# Swapping side chains on a nanobody against an Allokutzneria DUF3558 protein

The target is a DUF3558 domain-containing protein from Allokutzneria.

Target sequence: MPDHPVRRLGLIAVVLAVAITGCTTSQAGTAIPQDTITEVARPAATTTRRADRPRELKLDNIRPCELLTPAQRQELKIDQPFKELTEYNFNAPVCDFHSNPETASIVFVVLLDRDADFFAPGKLAAETRAIRVLGFPAFEAHVKQGKPGNEGCSVNVGVADGQVLRTQYVEQGRYKDPLSHEELCRRATRNAEIAVGNLLARG

Starting nanobody, numbered sequentially rather than by an antibody scheme: EVQLQASGGGLVQAGGSLRLSCAASRSLATSYSTGWYRQAPGKQRELVASINRGGDTYYPDSVKGRFAISRDNAENTVYLQMNSLKPEDTAVYYCNTEVMMEIEFWGQGTQVTVSS

Predicted complex (target, then binder):
């Protein structure tokens, strides 16, 4: 079994021995159960939304089809008219930029009703990791069991409180030479960087 | 969320046909992809048909030419037509939709049994 000794904090005996016994015992003076105190005195949920980004990039007035310039669309081999859609399960604006040469689409989704934590590891049936996109917290994910020729990777960037810019690079019938998950995710992350960079340039 | 209900399974003789239905509680027209999987006892679940948002279909070689997936957007339903059934097709069949890739929903299985 390959273990990560660094992940086993038991090897850091200094941390365990020093911090645990003294501080915990002094807290035993509180009469109120932890559930009650935790529930009443939990401001952390509101503050964690804002702690971790360079600034807020509000999406309230952003149309996702404006997130690539014409020059960027050409460079990314987007050769089809973009499709403006609504994702009904999230009531979210969507733009689909399709490339026939790549047999794939770049998709942007503007989510105005959740934080990026929705996409964190363990929340969905996906292979997920935390990344940064131009300093913004983000989650990169791909399905564990995809459909051949139609796989993709998403990058969900926490751009503001309760707002996520979701980028997808998705194959659309690419049966002959499907891309690896690594390459799908590299492309999704690149496209997220382009879109976030464009948002930063506007404001 | 999207609820999927698979139906249409049953017992059929080899060489026969069945049509499975997967009724969705919401439109599947914008789903990234929708598909049918099967799982026989002691085996891994395997994809047997998929249809993407653009209408492109995929089948593994084991069922190609015998199975056909279709989608009726007006009825929020995906079908699997299974022809020339073999005993090896005996399995529980599941439908699945990927609304946005890793955001996916599964139906409960429907049993298909092909007798020799």

Every structure and binding outcome here is computed, not measured.

## CDR1 and the surface facing target K147

What does R26Y/S50R do to the starting design, our first template? Binder R26 grazes target Y88 and N89, while S50 in CDR2 rests against target K147.

Prediction: Binding is greatly diminished. Y26 settles against Y88 and N89, but R50 finds no stable partner, the pose shifts, and binder S33 and Y37 lose K147. Arginine may be unwelcome beside that positive lysine, though the swaps are not separated.

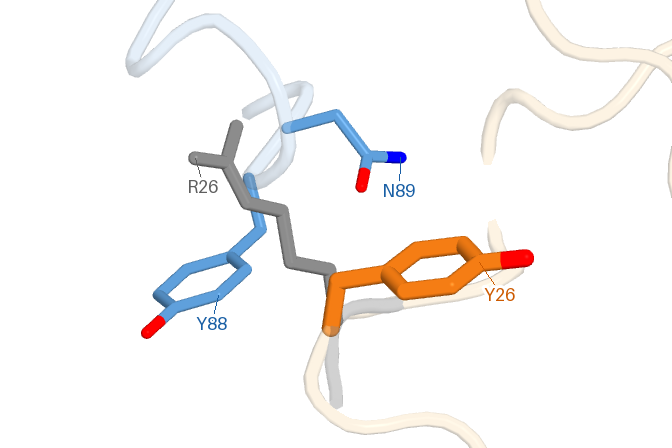
R26Y near target Y88 and N89, with the old binder overlaid on the new pose: old side chain gray, new orange, target blue. Each close-up shows one of several predicted models, with close polar atoms joined by dashes; the discussion ignores those that don't recur across predictions.

## CDR3 and its neighbors

How does E102T fare? Binder E102 forms a salt bridge with target R166, hydrogen-bonds to S154 and touches A126 and A141.

Prediction: The mutant is far less likely to bind, by the model. No reliable pose emerges. Short, uncharged threonine presumably cannot replace glutamate's pairing with R166.

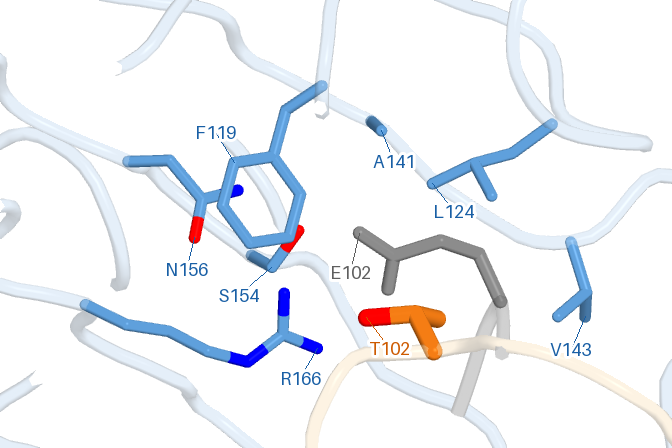
E102T overlaid on the template's pose, near target S154, N156 and R166.

What about S33K/N96D? Both binder residues meet target K147, S33 by packing and N96 through a hydrogen bond.

Prediction: Affinity is lower. Neither replacement holds a steady contact, and the pose moves. Aspartate might suit a lysine partner, but the added K33 may compete for it or repel K147.

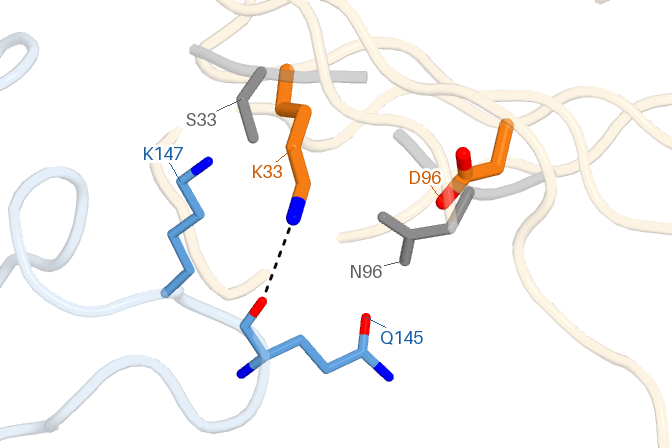
S33K/N96D with target Q145 and K147.

Does M100F change anything? Binder M100 lies against target E87, F90, V109 and R166, with a backbone hydrogen bond to R166.

Prediction: The swap is neutral and is not kept. F100 touches the same residues without that bond. The pose shifts, bringing binder T30 onto target L85 and E87 while binder Y37 and N96 lose contacts with K147, so gains and losses may cancel.

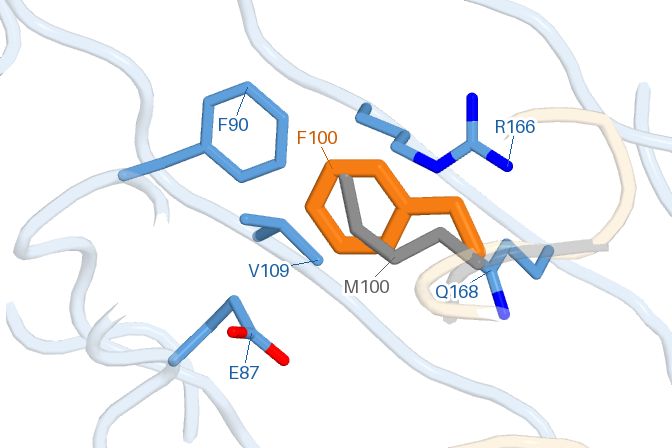
M100F among target E87, F90, V109 and R166.

## CDR2 and CDR1 around target Q172

What happens with G54R? Binder G54 has no side chain and no lasting contact with the target.

Prediction: Affinity is higher, and this mutant becomes the template. R54 hydrogen-bonds to target H98 and packs against H98 and Q172, while binder D56 and T57 gain contacts with target G173 and Y175. The long, polar side chain probably bridges a gap that glycine leaves open.

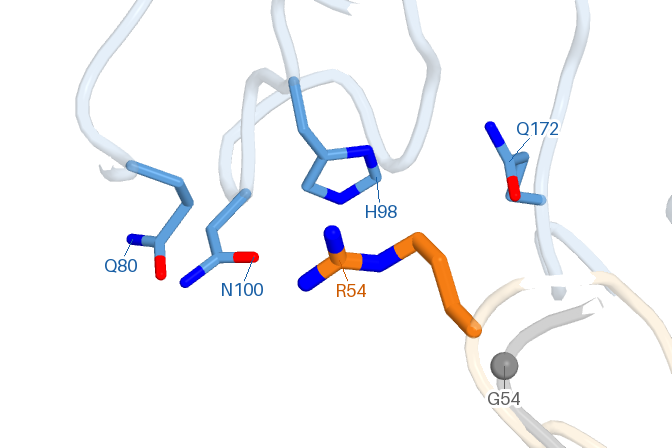
G54R with target H98 and Q172.

How does Y32H/R54K compare? In this template, binder Y32 has no steady partner, and R54 engages target H98 and Q172.

Prediction: Binding is about unchanged, so the template stays. H32 touches target V170 and bonds to the backbone of N150. K54 gives up H98 but bonds to the backbone of Q172. Lysine may be a fair substitute, or histidine may be covering a loss.

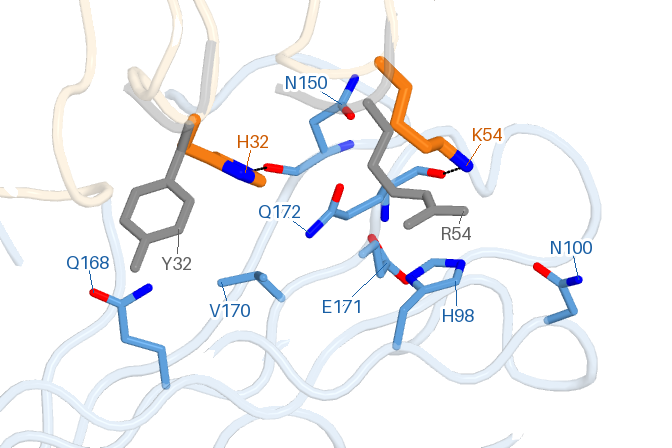
Y32H/R54K with target H98, N150, V170 and Q172.

What follows from S27R/N52T? Binder S27 touches target Y88, and N52 hydrogen-bonds to target N150.

Prediction: This is a poorer binder. R27 adds a hydrogen bond to Y88, but T52 only leans on N150, and the pose shifts. The lost bond or the movement could be responsible.

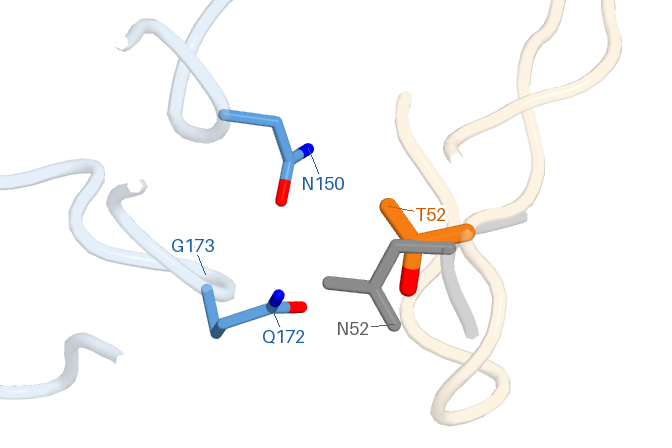
N52T with target N150, Q172 and G173.

Does D56N matter? Binder D56 sits against target G173.

Prediction: The swap is neutral and is set aside. Uncharged N56 touches both G173 and Y175, but binder S33, N52 and E102 each lose some packing, perhaps offsetting the gain.

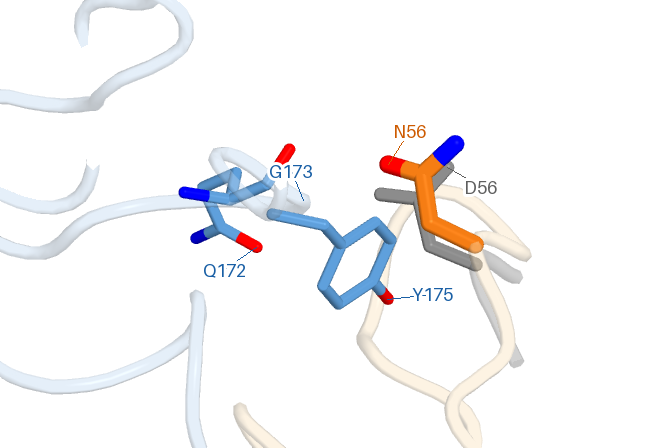
D56N beside target Q172, G173 and Y175.

Where does N52A/R54Q lead? These binder residues hydrogen-bond to target N150 and H98, respectively.

Prediction: The pair is deleterious. A52 scarcely reaches N150, and Q54 keeps only packing against target Q172. Losing both hydrogen bonds is a plausible cause.

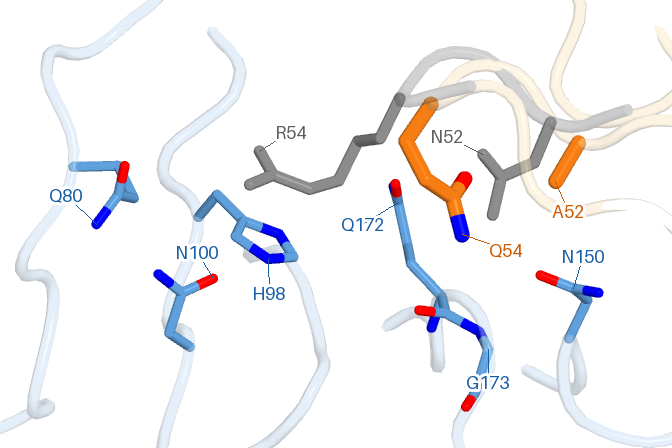
N52A/R54Q with target H98, N150 and Q172.

## Target F90 and the Q172 loop

What is the effect of V99R/M100I? Binder V99 touches target E87 and N89, while M100 now packs against F90, V109 and R166.

Prediction: Affinity is much lower. R99 hydrogen-bonds to N89, but I100 loses packing with V109 and R166, and binder I103 leaves F90. Isoleucine, branched near the backbone, may fit this patch badly, although R99 could also disturb the loop.

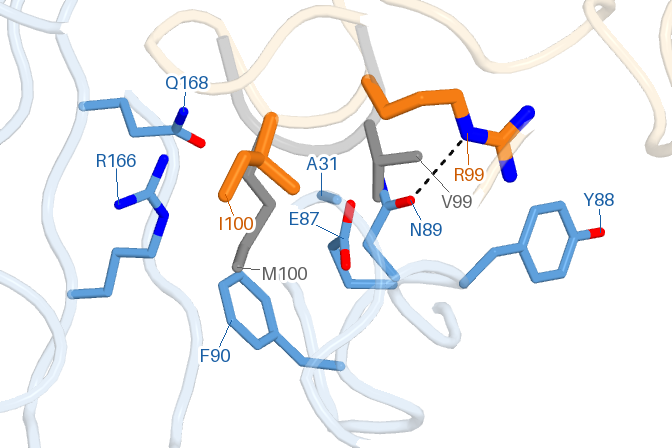
V99R/M100I with target E87, N89, F90 and R166.

What does R54T do alone? Binder R54 spans the distance to target H98 and Q172.

Prediction: It diminishes binding. T54 loses H98 and only brushes Q172, and binder N52 and D56 lose packing too. Threonine appears too short for the job.

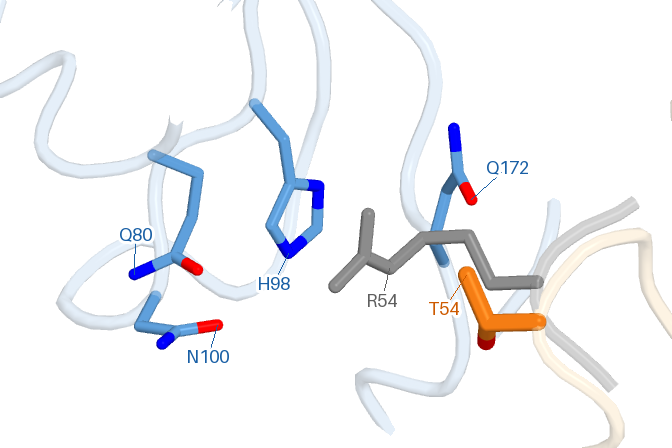
R54T near target H98 and Q172.

How does M100F behave with R54 in place? Binder M100 contacts target F90, V109 and R166, but not E87.

Prediction: This time the swap is beneficial, and it joins the template. F100 keeps those partners and adds E87, despite losing the backbone bond to R166. The broad ring probably fills the patch more fully. Since the same swap was neutral earlier, its value seems to depend on the pose that comes with R54.

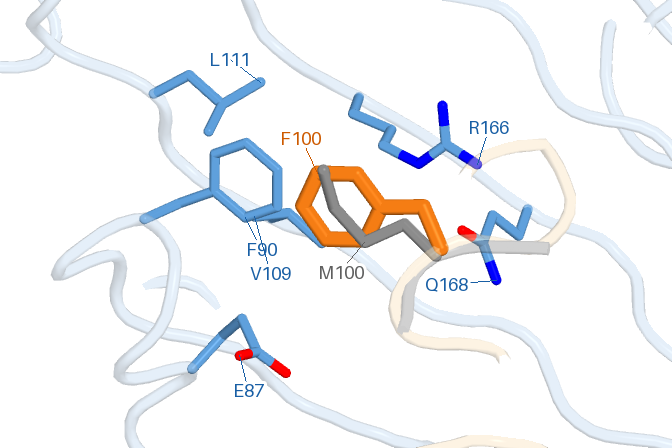
M100F with target E87, F90, V109 and L111.

What about F100L? The binder's ring covers target E87, F90, V109 and R166.

Prediction: Affinity is similar, and F100 stays. L100 retains only F90 and R166, while binder S33 and Y37 gain hydrogen bonds to target K147, possibly compensating. An aromatic ring does not seem essential.

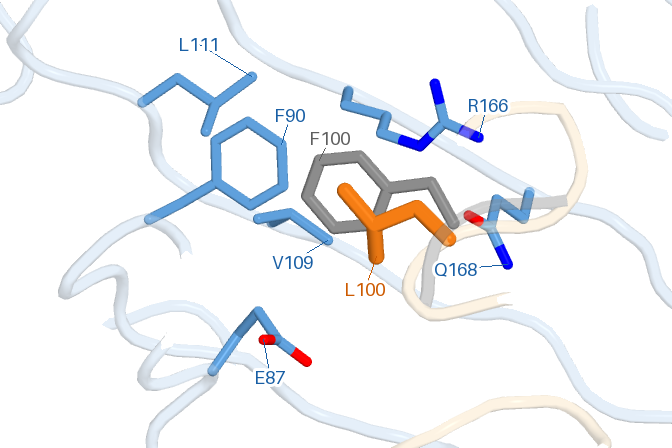
F100L with target F90, V109 and R166.

How do N52S/D56N work together? Binder N52 hydrogen-bonds to target N150, and D56 touches G173.

Prediction: The pair boosts binding and is carried forward. S52 and N56 both hydrogen-bond to target Q172, with N56 also bonding to its backbone. Binder R54 gains a salt bridge to target D96, and binder Y32 bonds to the backbone of N150. D56N alone was neutral on an earlier template, so the benefit may come from serine or from the combination.

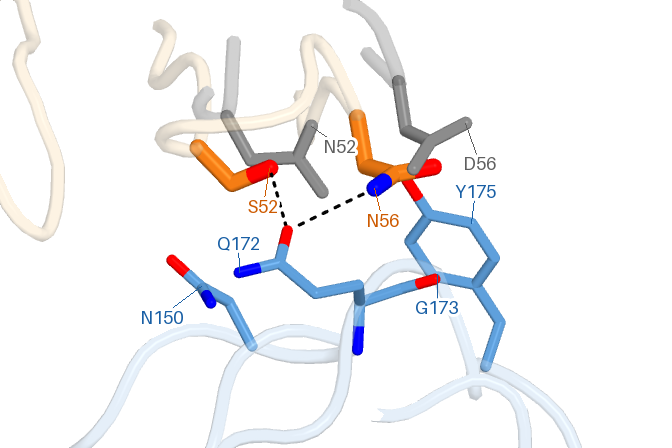
N52S/D56N with target N150, Q172 and G173.

## CDR1 and CDR2 across the target's strands

What comes of S33A/R54Y? Binder S33 rests on target K147, while R54 pairs with D96 and bonds to H98 and Q172.

Prediction: The mutant is a much poorer binder. A33 still touches K147. Y54 packs against all of arginine's partners and hydrogen-bonds to D96, but cannot form a salt bridge. The missing charge is a likely cause, though S33A may contribute.

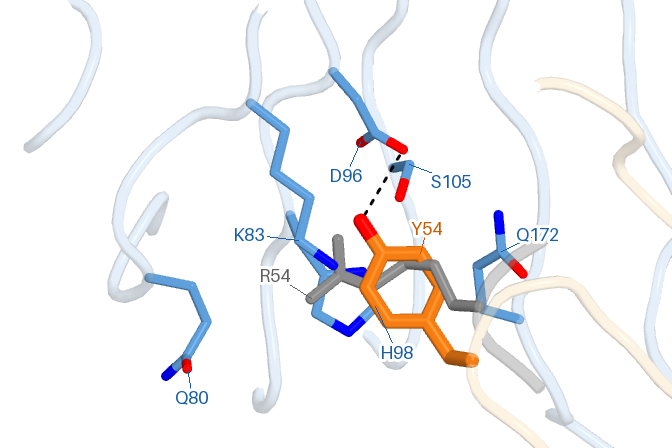
R54Y with target D96, H98 and Q172.

And Y32W/R54G? Binder Y32 touches target V170 and bonds to the backbones of N150 and G152, while R54 holds D96, H98 and Q172.

Prediction: Binding is sharply diminished. W32 packs against V107, Q168 and V170 without tyrosine's hydrogen bonds, G54 hardly meets Q172, and binder S52 loses its bond to Q172 as the pose shifts. Extra bulk apparently cannot replace these polar links.

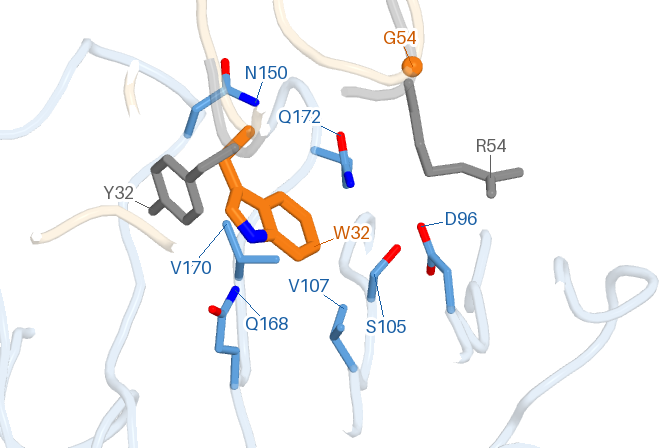
Y32W/R54G with target D96, V107, N150, V170 and Q172.

Does S31A make a difference? Binder S31 makes only glancing contact with target E87.

Prediction: Affinity is lower. A31 is just as marginal a partner for E87, and binder R53 gains packing against target D96. The contacts do not explain the drop.

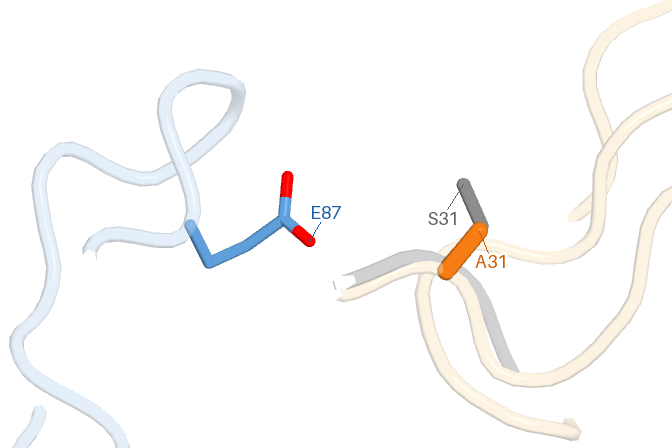
S31A beside target E87.

## The whole interface

The best design carries N52S/G54R/D56N/M100F. It is a far better predicted binder than the start, with a confidently modelled interface.

Final sequence: EVQLQASGGGLVQAGGSLRLSCAASRSLATSYSTGWYRQAPGKQRELVASISRRGNTYYPDSVKGRFAISRDNAENTVYLQMNSLKPEDTAVYYCNTEVFMEIEFWGQGTQVTVSS

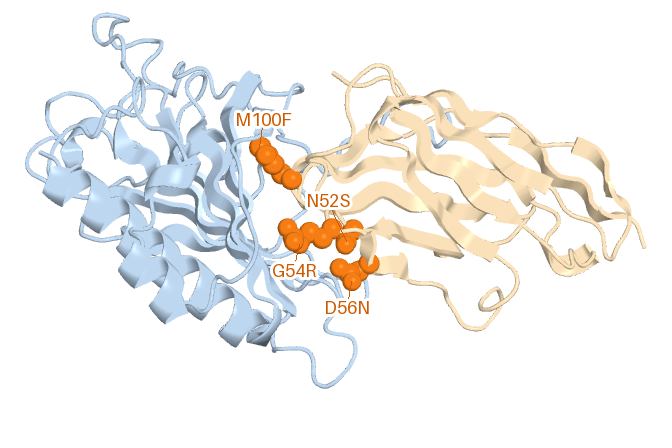
The final complex, with the target pale blue, the binder pale orange and the side chains changed from the start as orange spheres.

In CDR2, the predictions favor a long, positive side chain at binder position 54, with arginine reaching target D96, H98 and Q172. Serine at 52 and asparagine at 56 are favored together, as neutral hydrogen-bond partners for Q172.

In CDR3, they favor keeping glutamate at 102, opposite target R166 and S154, and a sizeable hydrophobic residue at 100, against target F90 and V109. Phenylalanine suits that spot, with leucine comparable. Binder V99 and I103 add packing around F90.

Target K147 sits among binder S33, Y37, S50 and the acidic E98, and the models favor leaving that arrangement intact, along with binder S31 and the backbone bonds made by Y32.

The predictions argue against short or uncharged residues at 54, threonine at 102, alanine at 31 and the V99R/M100I pair. Positive side chains at 33 or 50 also look best avoided, though each appears only alongside another swap.